A tyrosine on one strand of phosphonoacetate hydrolase, the target here, offers its ring to a 64-residue minibinder. Around it lie a proline, a second tyrosine and several acidic side chains, and the starting design covers this patch with two helices.

Target sequence: MTTLPRCLKCQSEYVYQDDQLLICPECGYEWQADEISSNELVIRDSNGNSLADGDSVAIIKDLKLKGSSQVIKVGTKVKNIRLVTGDHDIDCKIDGFGAIQLKSQFVKKV

Starting binder: PPPMSLQMPPDEMHAWVRARFAMIEREAPSERARRRMIAEVIMGYKRWRRYMRRMRAAAGEADQ

Backbone model:
Amino acid sequence: MTTLPRCLKCQSEYVYQDDQLLICPECGYEWQADEISSNELVIRDSNGNSLADGDSVAIIKDLKLKGSSQVIKVGTKVKNIRLVTGDHDIDCKIDGFGAIQLKSQFVKKV
Amino acid sequence: PPPMSLQMPPDEMHAWVRARFAMIEREAPSERARRRMIAEVIMGYKRWRRYMRRMRAAAGEADQ
């Protein structure tokens, strides 16, 4: 699935990608490269709701912190999340716990 | 075929690109040559697009 799409305006097969932009050299039309492939990058909460940077979420089960006896209790509200890619989905800061890494399956959008 | 100019207006540049691609599809001697020739046209278009963006920015600021 590495083949670029045809131009949305003139159907040219010569479309090229520049950064996150697709550009047709035959008609000059430009559009976002992410519109088709970014569907796999949509991060959803435990209920299937889409998440975005700056959203607030609540923890849906007790979470043990790595290397600590502290536990983040179910129902803990977390504001101003940042979405990331990698071994987890969410970076955030929780009062009393500091910087925390979460998976989206363990939260629900509030 | 006339050479590409960085100062071509957009309509002329896009017409030039279309004519060039049509010529390549008719006359390329192999798939490898076709890909190379297409890549060269795209590189030239990228240069032209970059040049046009610089000229628009400069013209907007110079008229202040």

The structures and binding effects below, however plausible, are computed and not measured. Every change is to the binder, and each mutant is compared with the baseline, the best design up to that point.

## Mutant 1: positions 17 and 49

This mutant has lysine in place of Val17 and serine in place of Arg49. The valine rests on target Pro25 and Glu26, while the arginine lies against target Ile23 and forms salt bridges with Asp18 and Glu30.

Judged against the baseline, its predicted hold is far looser. No reliable pose emerges, but a charge in a nonpolar contact and the loss of two salt bridges are both plausible causes.

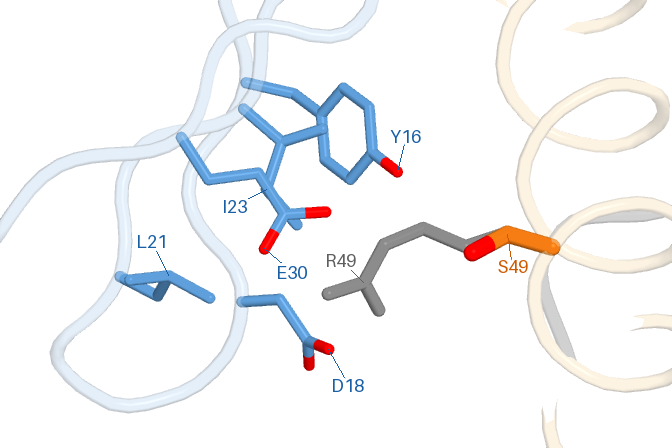
Serine in place of Arg49, overlaid on the earlier pose near target Asp18, Ile23 and Glu30, with the old side chain gray, the new one orange and target residues blue. Only one of the repeated predictions is pictured each time, with dashes for its possible hydrogen bonds; a bond that most other predictions lack is treated as absent in the text.

## Mutant 2: positions 17 and 49

The same contacts are tested with arginine in place of Val17 and histidine in place of Arg49.

The pair is likely a setback for binding, and its placement is again uncertain. Histidine is shorter than arginine and mostly neutral, so it may serve the two target acids poorly, though the charge at 17 could also be responsible.

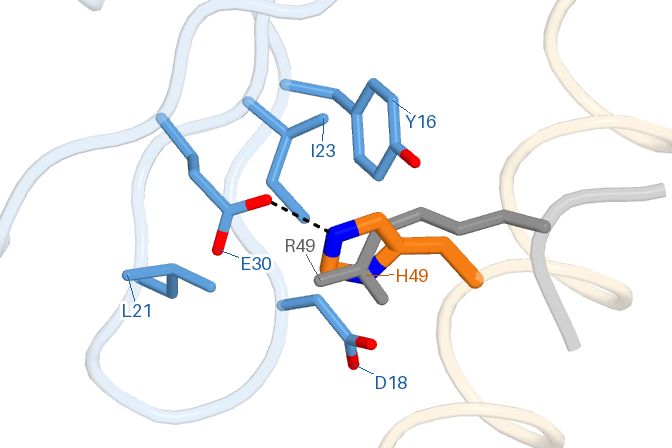
Histidine in place of Arg49, with target Asp18, Ile23 and Glu30.

## Mutant 3: positions 18 and 45

Histidine goes in place of Arg18, which leans on target Glu26 and hydrogen-bonds to its backbone. Arginine goes in place of Tyr45, which sits against target Tyr16 and Pro25.

The changes appear to impair predicted binding severely, leaving no dependable pose. Losing the aromatic packing, the arginine's reach, or both could explain it.

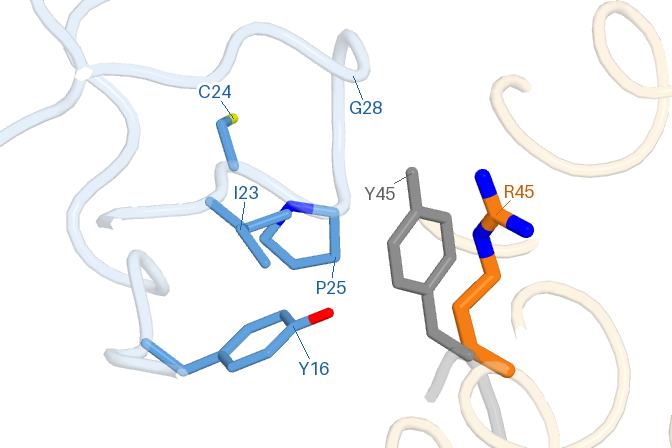
Arginine in place of Tyr45, overlaid on the earlier pose near target Tyr16, Ile23 and Pro25.

## Mutant 4: positions 9 and 61

This mutant carries glutamate in place of Pro9 and arginine in place of Glu61. Neither original residue has a lasting contact with the target.

The changes boost predicted affinity, and both enter the baseline. The pose shifts, and Glu9 pairs with target Lys93. Arg61 rests on target His88 and Gln101, hydrogen-bonds to Gln101 and joins backbone to backbone with Lys66. Binder Asp11 and Arg56 also gain salt bridges, to target Arg82 and Asp91 respectively. The benefit probably comes from engaging a second patch of the target.

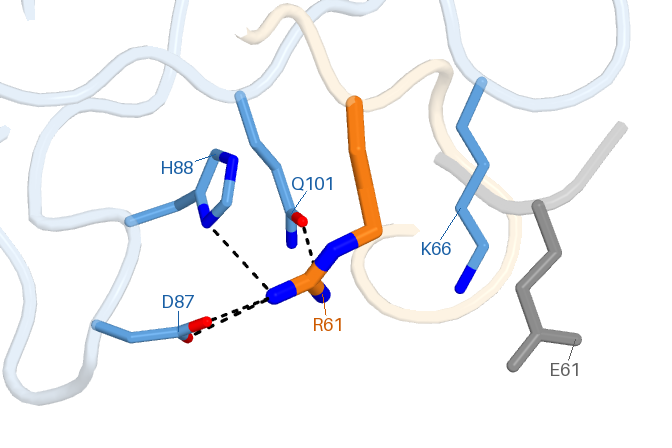
Arginine in place of Glu61 near target Lys66, His88 and Gln101, with the earlier binder overlaid on the new pose.

## Mutant 5: position 11

Glutamate goes in place of Asp11, the partner of target Arg82.

Honestly, the prediction looks like a wash, and the baseline stands. Glu11 loses the salt bridge and only grazes target Asn80, suggesting that the bridge contributes little.

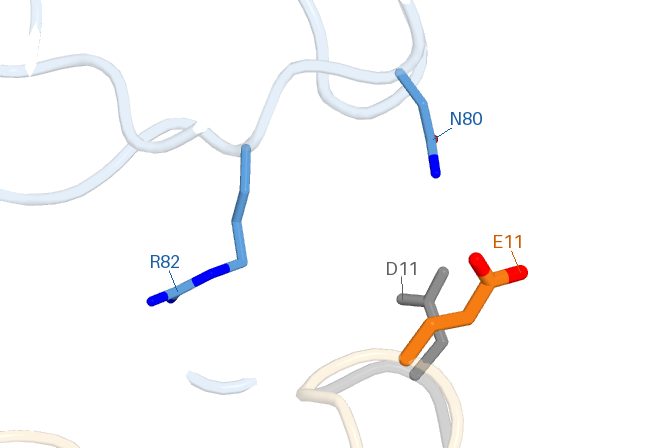
Glutamate in place of Asp11, with target Asn80 and Arg82.

## Mutant 6: position 62

Serine goes in place of Ala62, which touches target Leu63 and shares a backbone hydrogen bond with Gln101.

Predicted affinity is diminished versus the baseline. The pose moves, Ser62 finds no stable partner, and the salt bridges from binder Glu9 and Asp11 disappear. A hydroxyl may be poorly tolerated in this nonpolar spot.

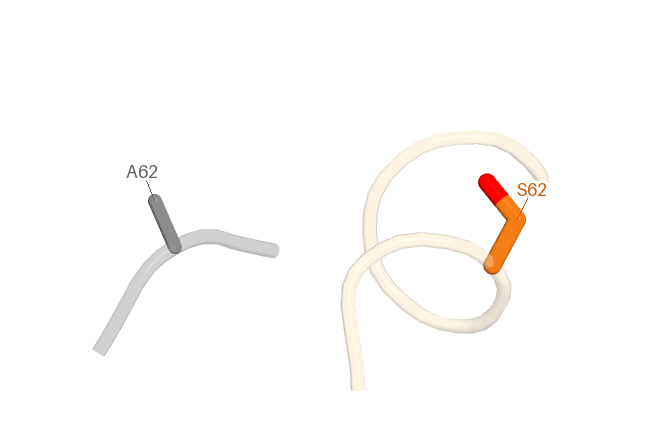
Serine in place of Ala62, with the earlier binder overlaid on the new pose.

## Mutant 7: positions 17 and 49

Here phenylalanine is in place of Val17, the contact for target Pro25 and Glu26. Aspartate is in place of Arg49, the partner of target Asp18 and Glu30.

Against the baseline, the modelled grip is much weaker, with no trustworthy pose. Aspartate would face two like charges, and the ring may crowd position 17.

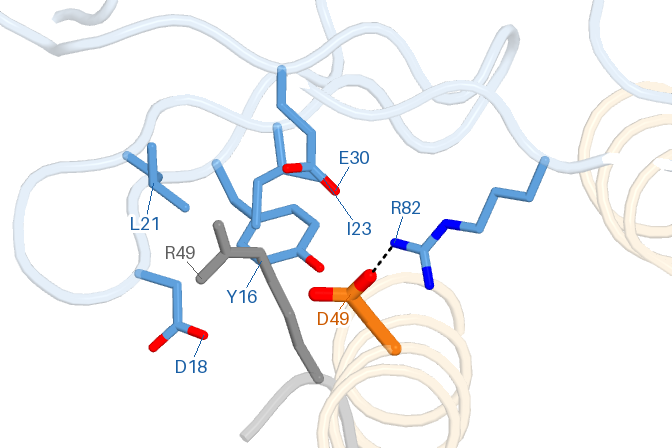
Aspartate in place of Arg49, with target Asp18, Ile23, Glu30 and Arg82.

## Mutant 8: positions 11 and 63

Serine goes in place of Asp11, which pairs with target Arg82, and arginine in place of Asp63. The latter forms a salt bridge with target Lys103, a hydrogen bond with His88 and a backbone bond with Lys64.

This is likely a setback for binding. Neither new residue keeps a contact, and the shifted pose separates binder Glu9 and Arg56 from their partners. Repulsion between Arg63 and the target's lysines is a reasonable suspect, though it is not tested alone.

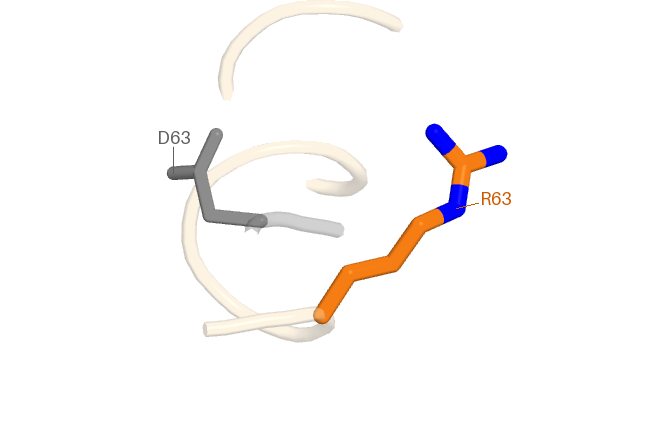
Arginine in place of Asp63, with the earlier binder overlaid on the new pose.

## Mutant 9: positions 21 and 63

Methionine goes in place of Phe21, which covers target Tyr14, Pro25 and Glu26. Glutamate goes in place of Asp63, which engages target Lys64, His88 and Lys103.

The changes appear to have little effect on predicted binding and are not kept. Met21 retains only target Tyr14, and Glu63 only the backbone bond to Lys64, so the lost contacts seem dispensable here.

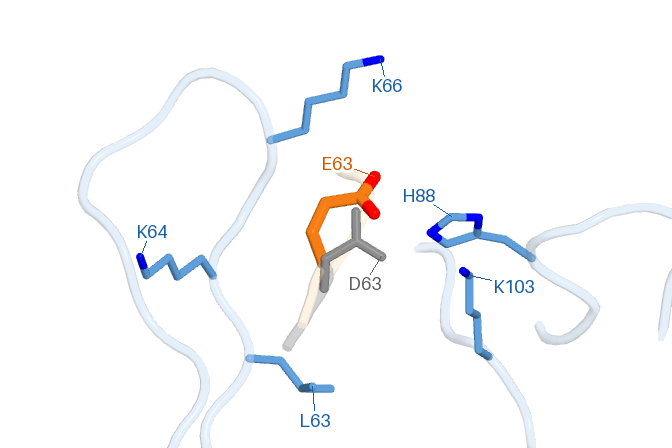
Glutamate in place of Asp63, with target Lys64, His88 and Lys103.

## Mutant 10: positions 17 and 56

This mutant has isoleucine in place of Val17, which rests on target Pro25 and Glu26, and phenylalanine in place of Arg56. That arginine touches target Val84, pairs with Asp91 and makes a backbone hydrogen bond to Gln101.

The changes raise computed affinity and both carry forward. Ile17 keeps the same partners, while Phe56 lies across target Asp91, Cys92 and Ala99. Binder Asp11 trades target Arg82 for Asn80. Added nonpolar packing at either changed position may outweigh the lost salt bridges.

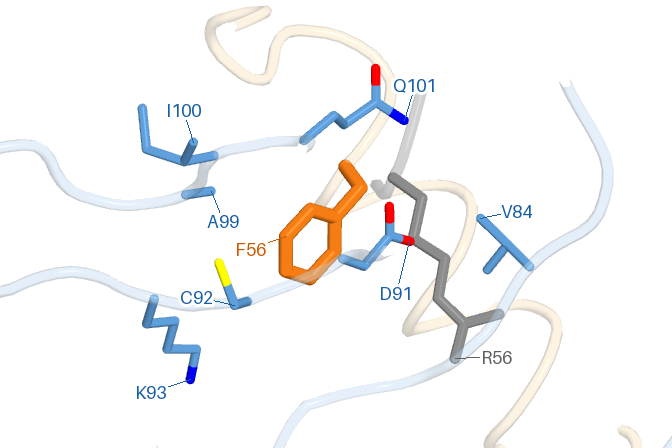
Phenylalanine in place of Arg56, with target Asp91, Cys92, Ala99 and Gln101.

## Mutant 11: positions 11 and 25

Glutamate goes in place of Asp11, which now nestles against target Asn80 with two hydrogen bonds. Methionine goes in place of binder Glu25, which hydrogen-bonds to target Tyr14 but sits near the like charge of Glu13.

In the prediction this looks like a wash, so the baseline is unchanged. Glu11 keeps only the backbone bond, Met25 just brushes target Tyr14, and binder Arg34 loses its bridge to target Glu13. Relief of repulsion may offset those losses.

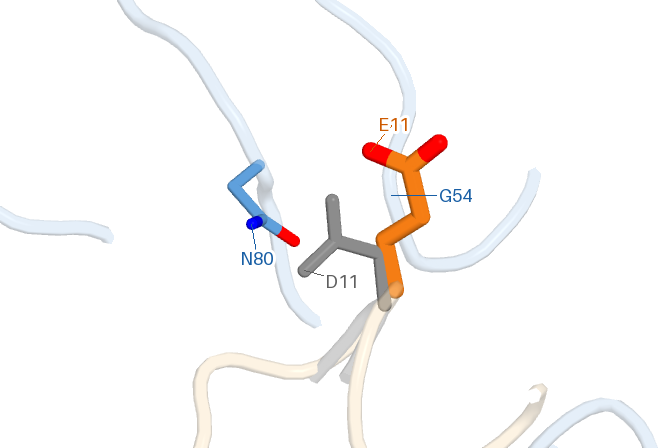
Glutamate in place of Asp11, with target Gly54 and Asn80.

## Mutant 12: position 11

Lysine goes in place of Asp11, the contact for target Asn80.

Predicted affinity improves, and this becomes the baseline. Lys11 preserves the backbone bond and reaches target Gly54, while binder Glu12 gains a hydrogen bond to Asn80. Since glutamate at 11 brings no gain, length alone is an unlikely explanation, and the positive charge or the added contacts may matter.

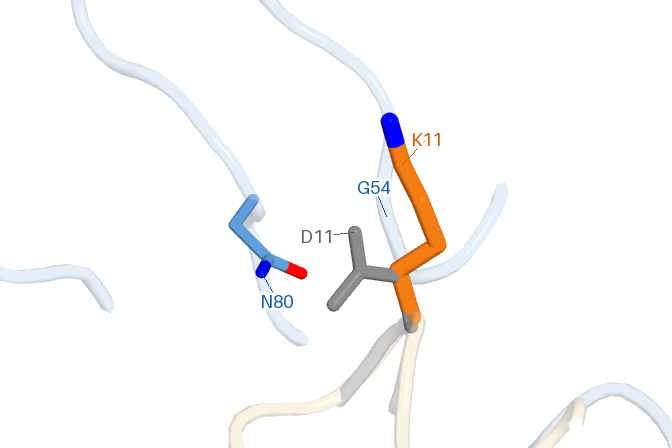
Lysine in place of Asp11, with target Gly54 and Asn80.

## Mutant 13: position 46

Glutamine goes in place of Lys46, which lies along target Tyr16.

The predicted hold is neither firmer nor looser, and lysine stays. Gln46 touches the same ring, so this contact probably needs no charge.

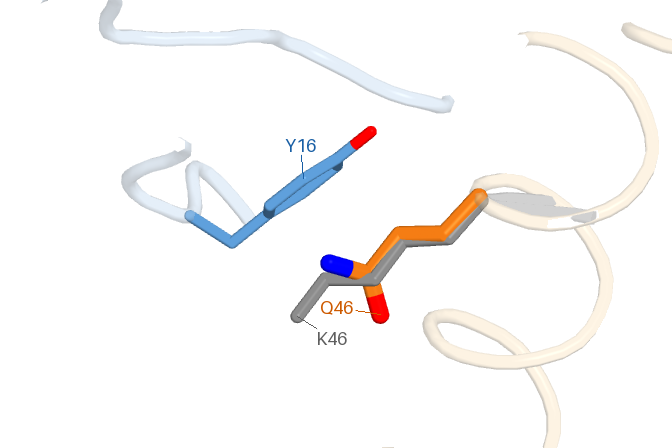
Glutamine in place of Lys46, with target Tyr16.

## Mutant 14: positions 14 and 62

Aspartate goes in place of His14, which touches target Glu26, Cys27 and Asp53 and hydrogen-bonds to Asp53 and the Pro25 backbone. Methionine goes in place of Ala62, which meets target Leu63 and makes backbone bonds to His88 and Gln101.

This is likely a major setback for binding, and the binder cannot be placed with confidence. Asp14 would sit among acids, while methionine, like serine, may exceed the room at 62.

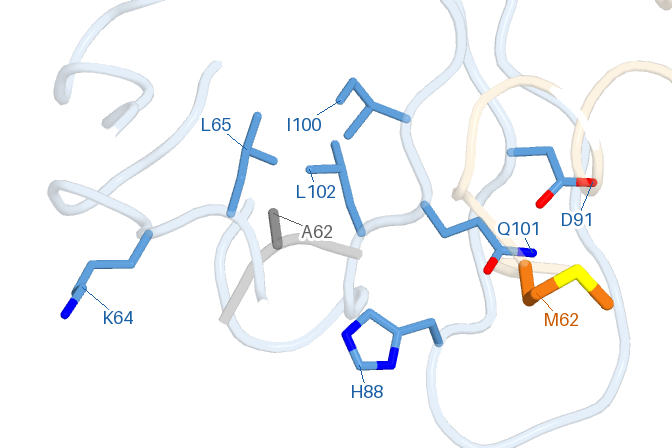
Methionine in place of Ala62, overlaid on the earlier pose near target Leu65, His88 and Gln101.

## Mutant 15: positions 42 and 52

This mutant has valine in place of Ile42, which touches target Tyr16, and arginine in place of Met52, which touches target Arg82.

The changes appear to improve predicted binding, and both are adopted. Val42 still meets the tyrosine, and binder Glu9 adds packing on target Lys93, but Arg52 sits near that same positive lysine. The contacts do not clearly explain the gain.

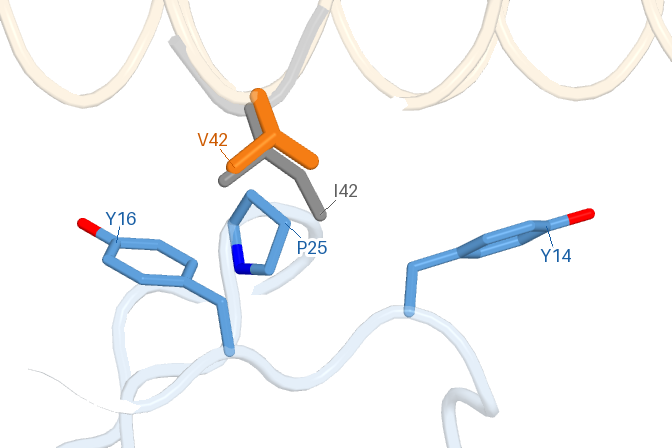
Valine in place of Ile42, with target Tyr14, Tyr16 and Pro25.

## Mutant 16: positions 10 and 46

Valine goes in place of Pro10, which fits against target Asn80, Ile81 and Arg82. Arginine goes in place of Lys46, beside target Tyr16.

The changes badly compromise predicted affinity, even though Arg46 keeps the ring and adds a salt bridge to target Asp18. Val10 touches target Asp53 and Arg82 but leaves Asn80 and Ile81, and binder Arg52 nears the like charge of Arg82. Losing proline's fit and rigidity is the likelier cause, though it is not isolated.

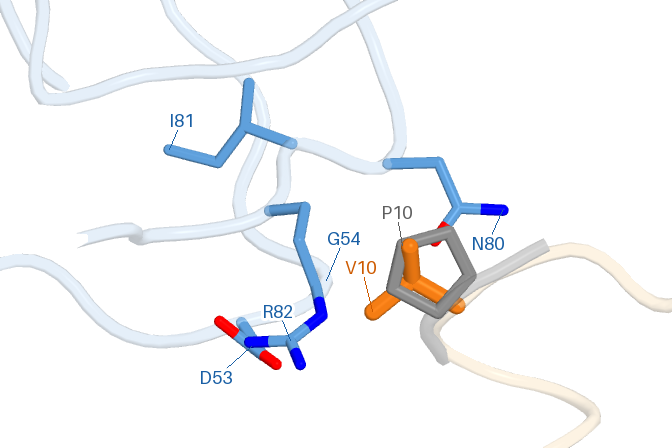
Valine in place of Pro10, with target Asp53, Asn80, Ile81 and Arg82.

## Mutant 17: positions 9 and 61

Serine goes in place of Glu9, which touches target Asn80 and pairs with Lys93. Glutamate goes in place of Arg61, which bonds to target Lys66, His88 and Gln101.

The prediction looks like a large step backward. Neither new residue holds a contact, and the pose shifts, pulling binder Pro10 off its three partners. Together with mutant 4, this suggests that one or both positions anchor the second patch.

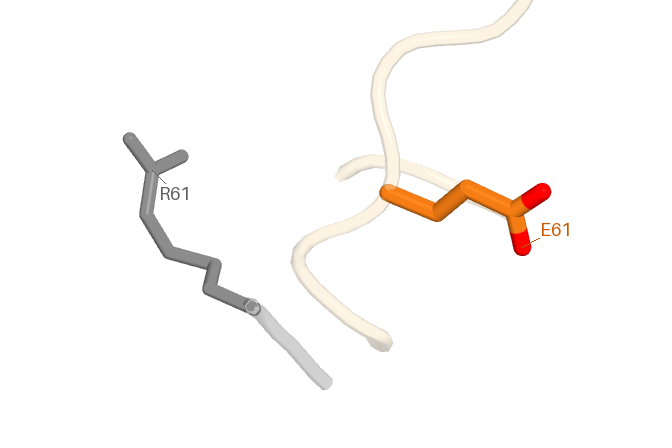
Glutamate in place of Arg61, with the earlier binder overlaid on the new pose.

## What the predictions favor

The best design is mutant 15, which has a confidently modelled interface and is predicted to bind far better than the start. It carries Glu9, Lys11, Ile17, Val42, Arg52, Phe56 and Arg61.

Final binder: PPPMSLQMEPKEMHAWIRARFAMIEREAPSERARRRMIAEVVMGYKRWRRYRRRMFAAAGRADQ

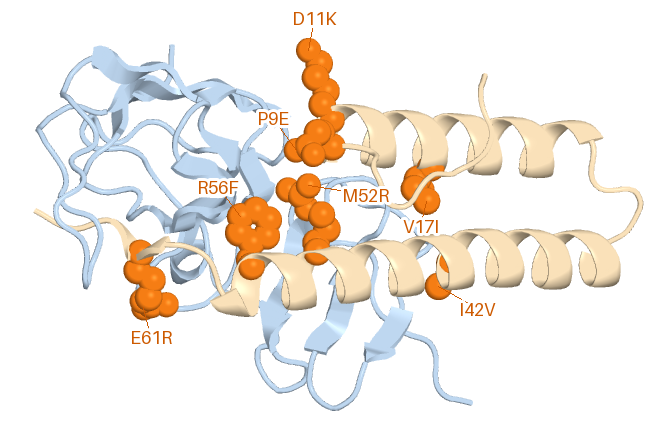
The final complex, with the target pale blue, the binder pale orange and side chains that differ from the start as orange spheres.

On the first patch, the predictions favor nonpolar and aromatic cover for target Tyr16 and Pro25: a branched aliphatic residue at binder positions 17 and 42, and tyrosine at 45. The surrounding acids suit binder His14, Arg18 and Arg49.

On the second patch, they favor binder Glu9 against target Lys93, Pro10 and Lys11 beside Asn80, and Phe56 over Cys92 and Ala99. The binder's tail pairs with the target's backbone and does best with arginine at 61, a small nonpolar residue at 62 and an acid at 63. Binder positions 21, 25 and 46 seem more forgiving.

The predictions disfavor acids at binder 14 and 49, charge or a large ring at 17, arginine at 45 or 63, and loss of Pro10. Those warnings come from paired changes, so individual blame is uncertain. Only serine at 62 is predicted to hurt on its own.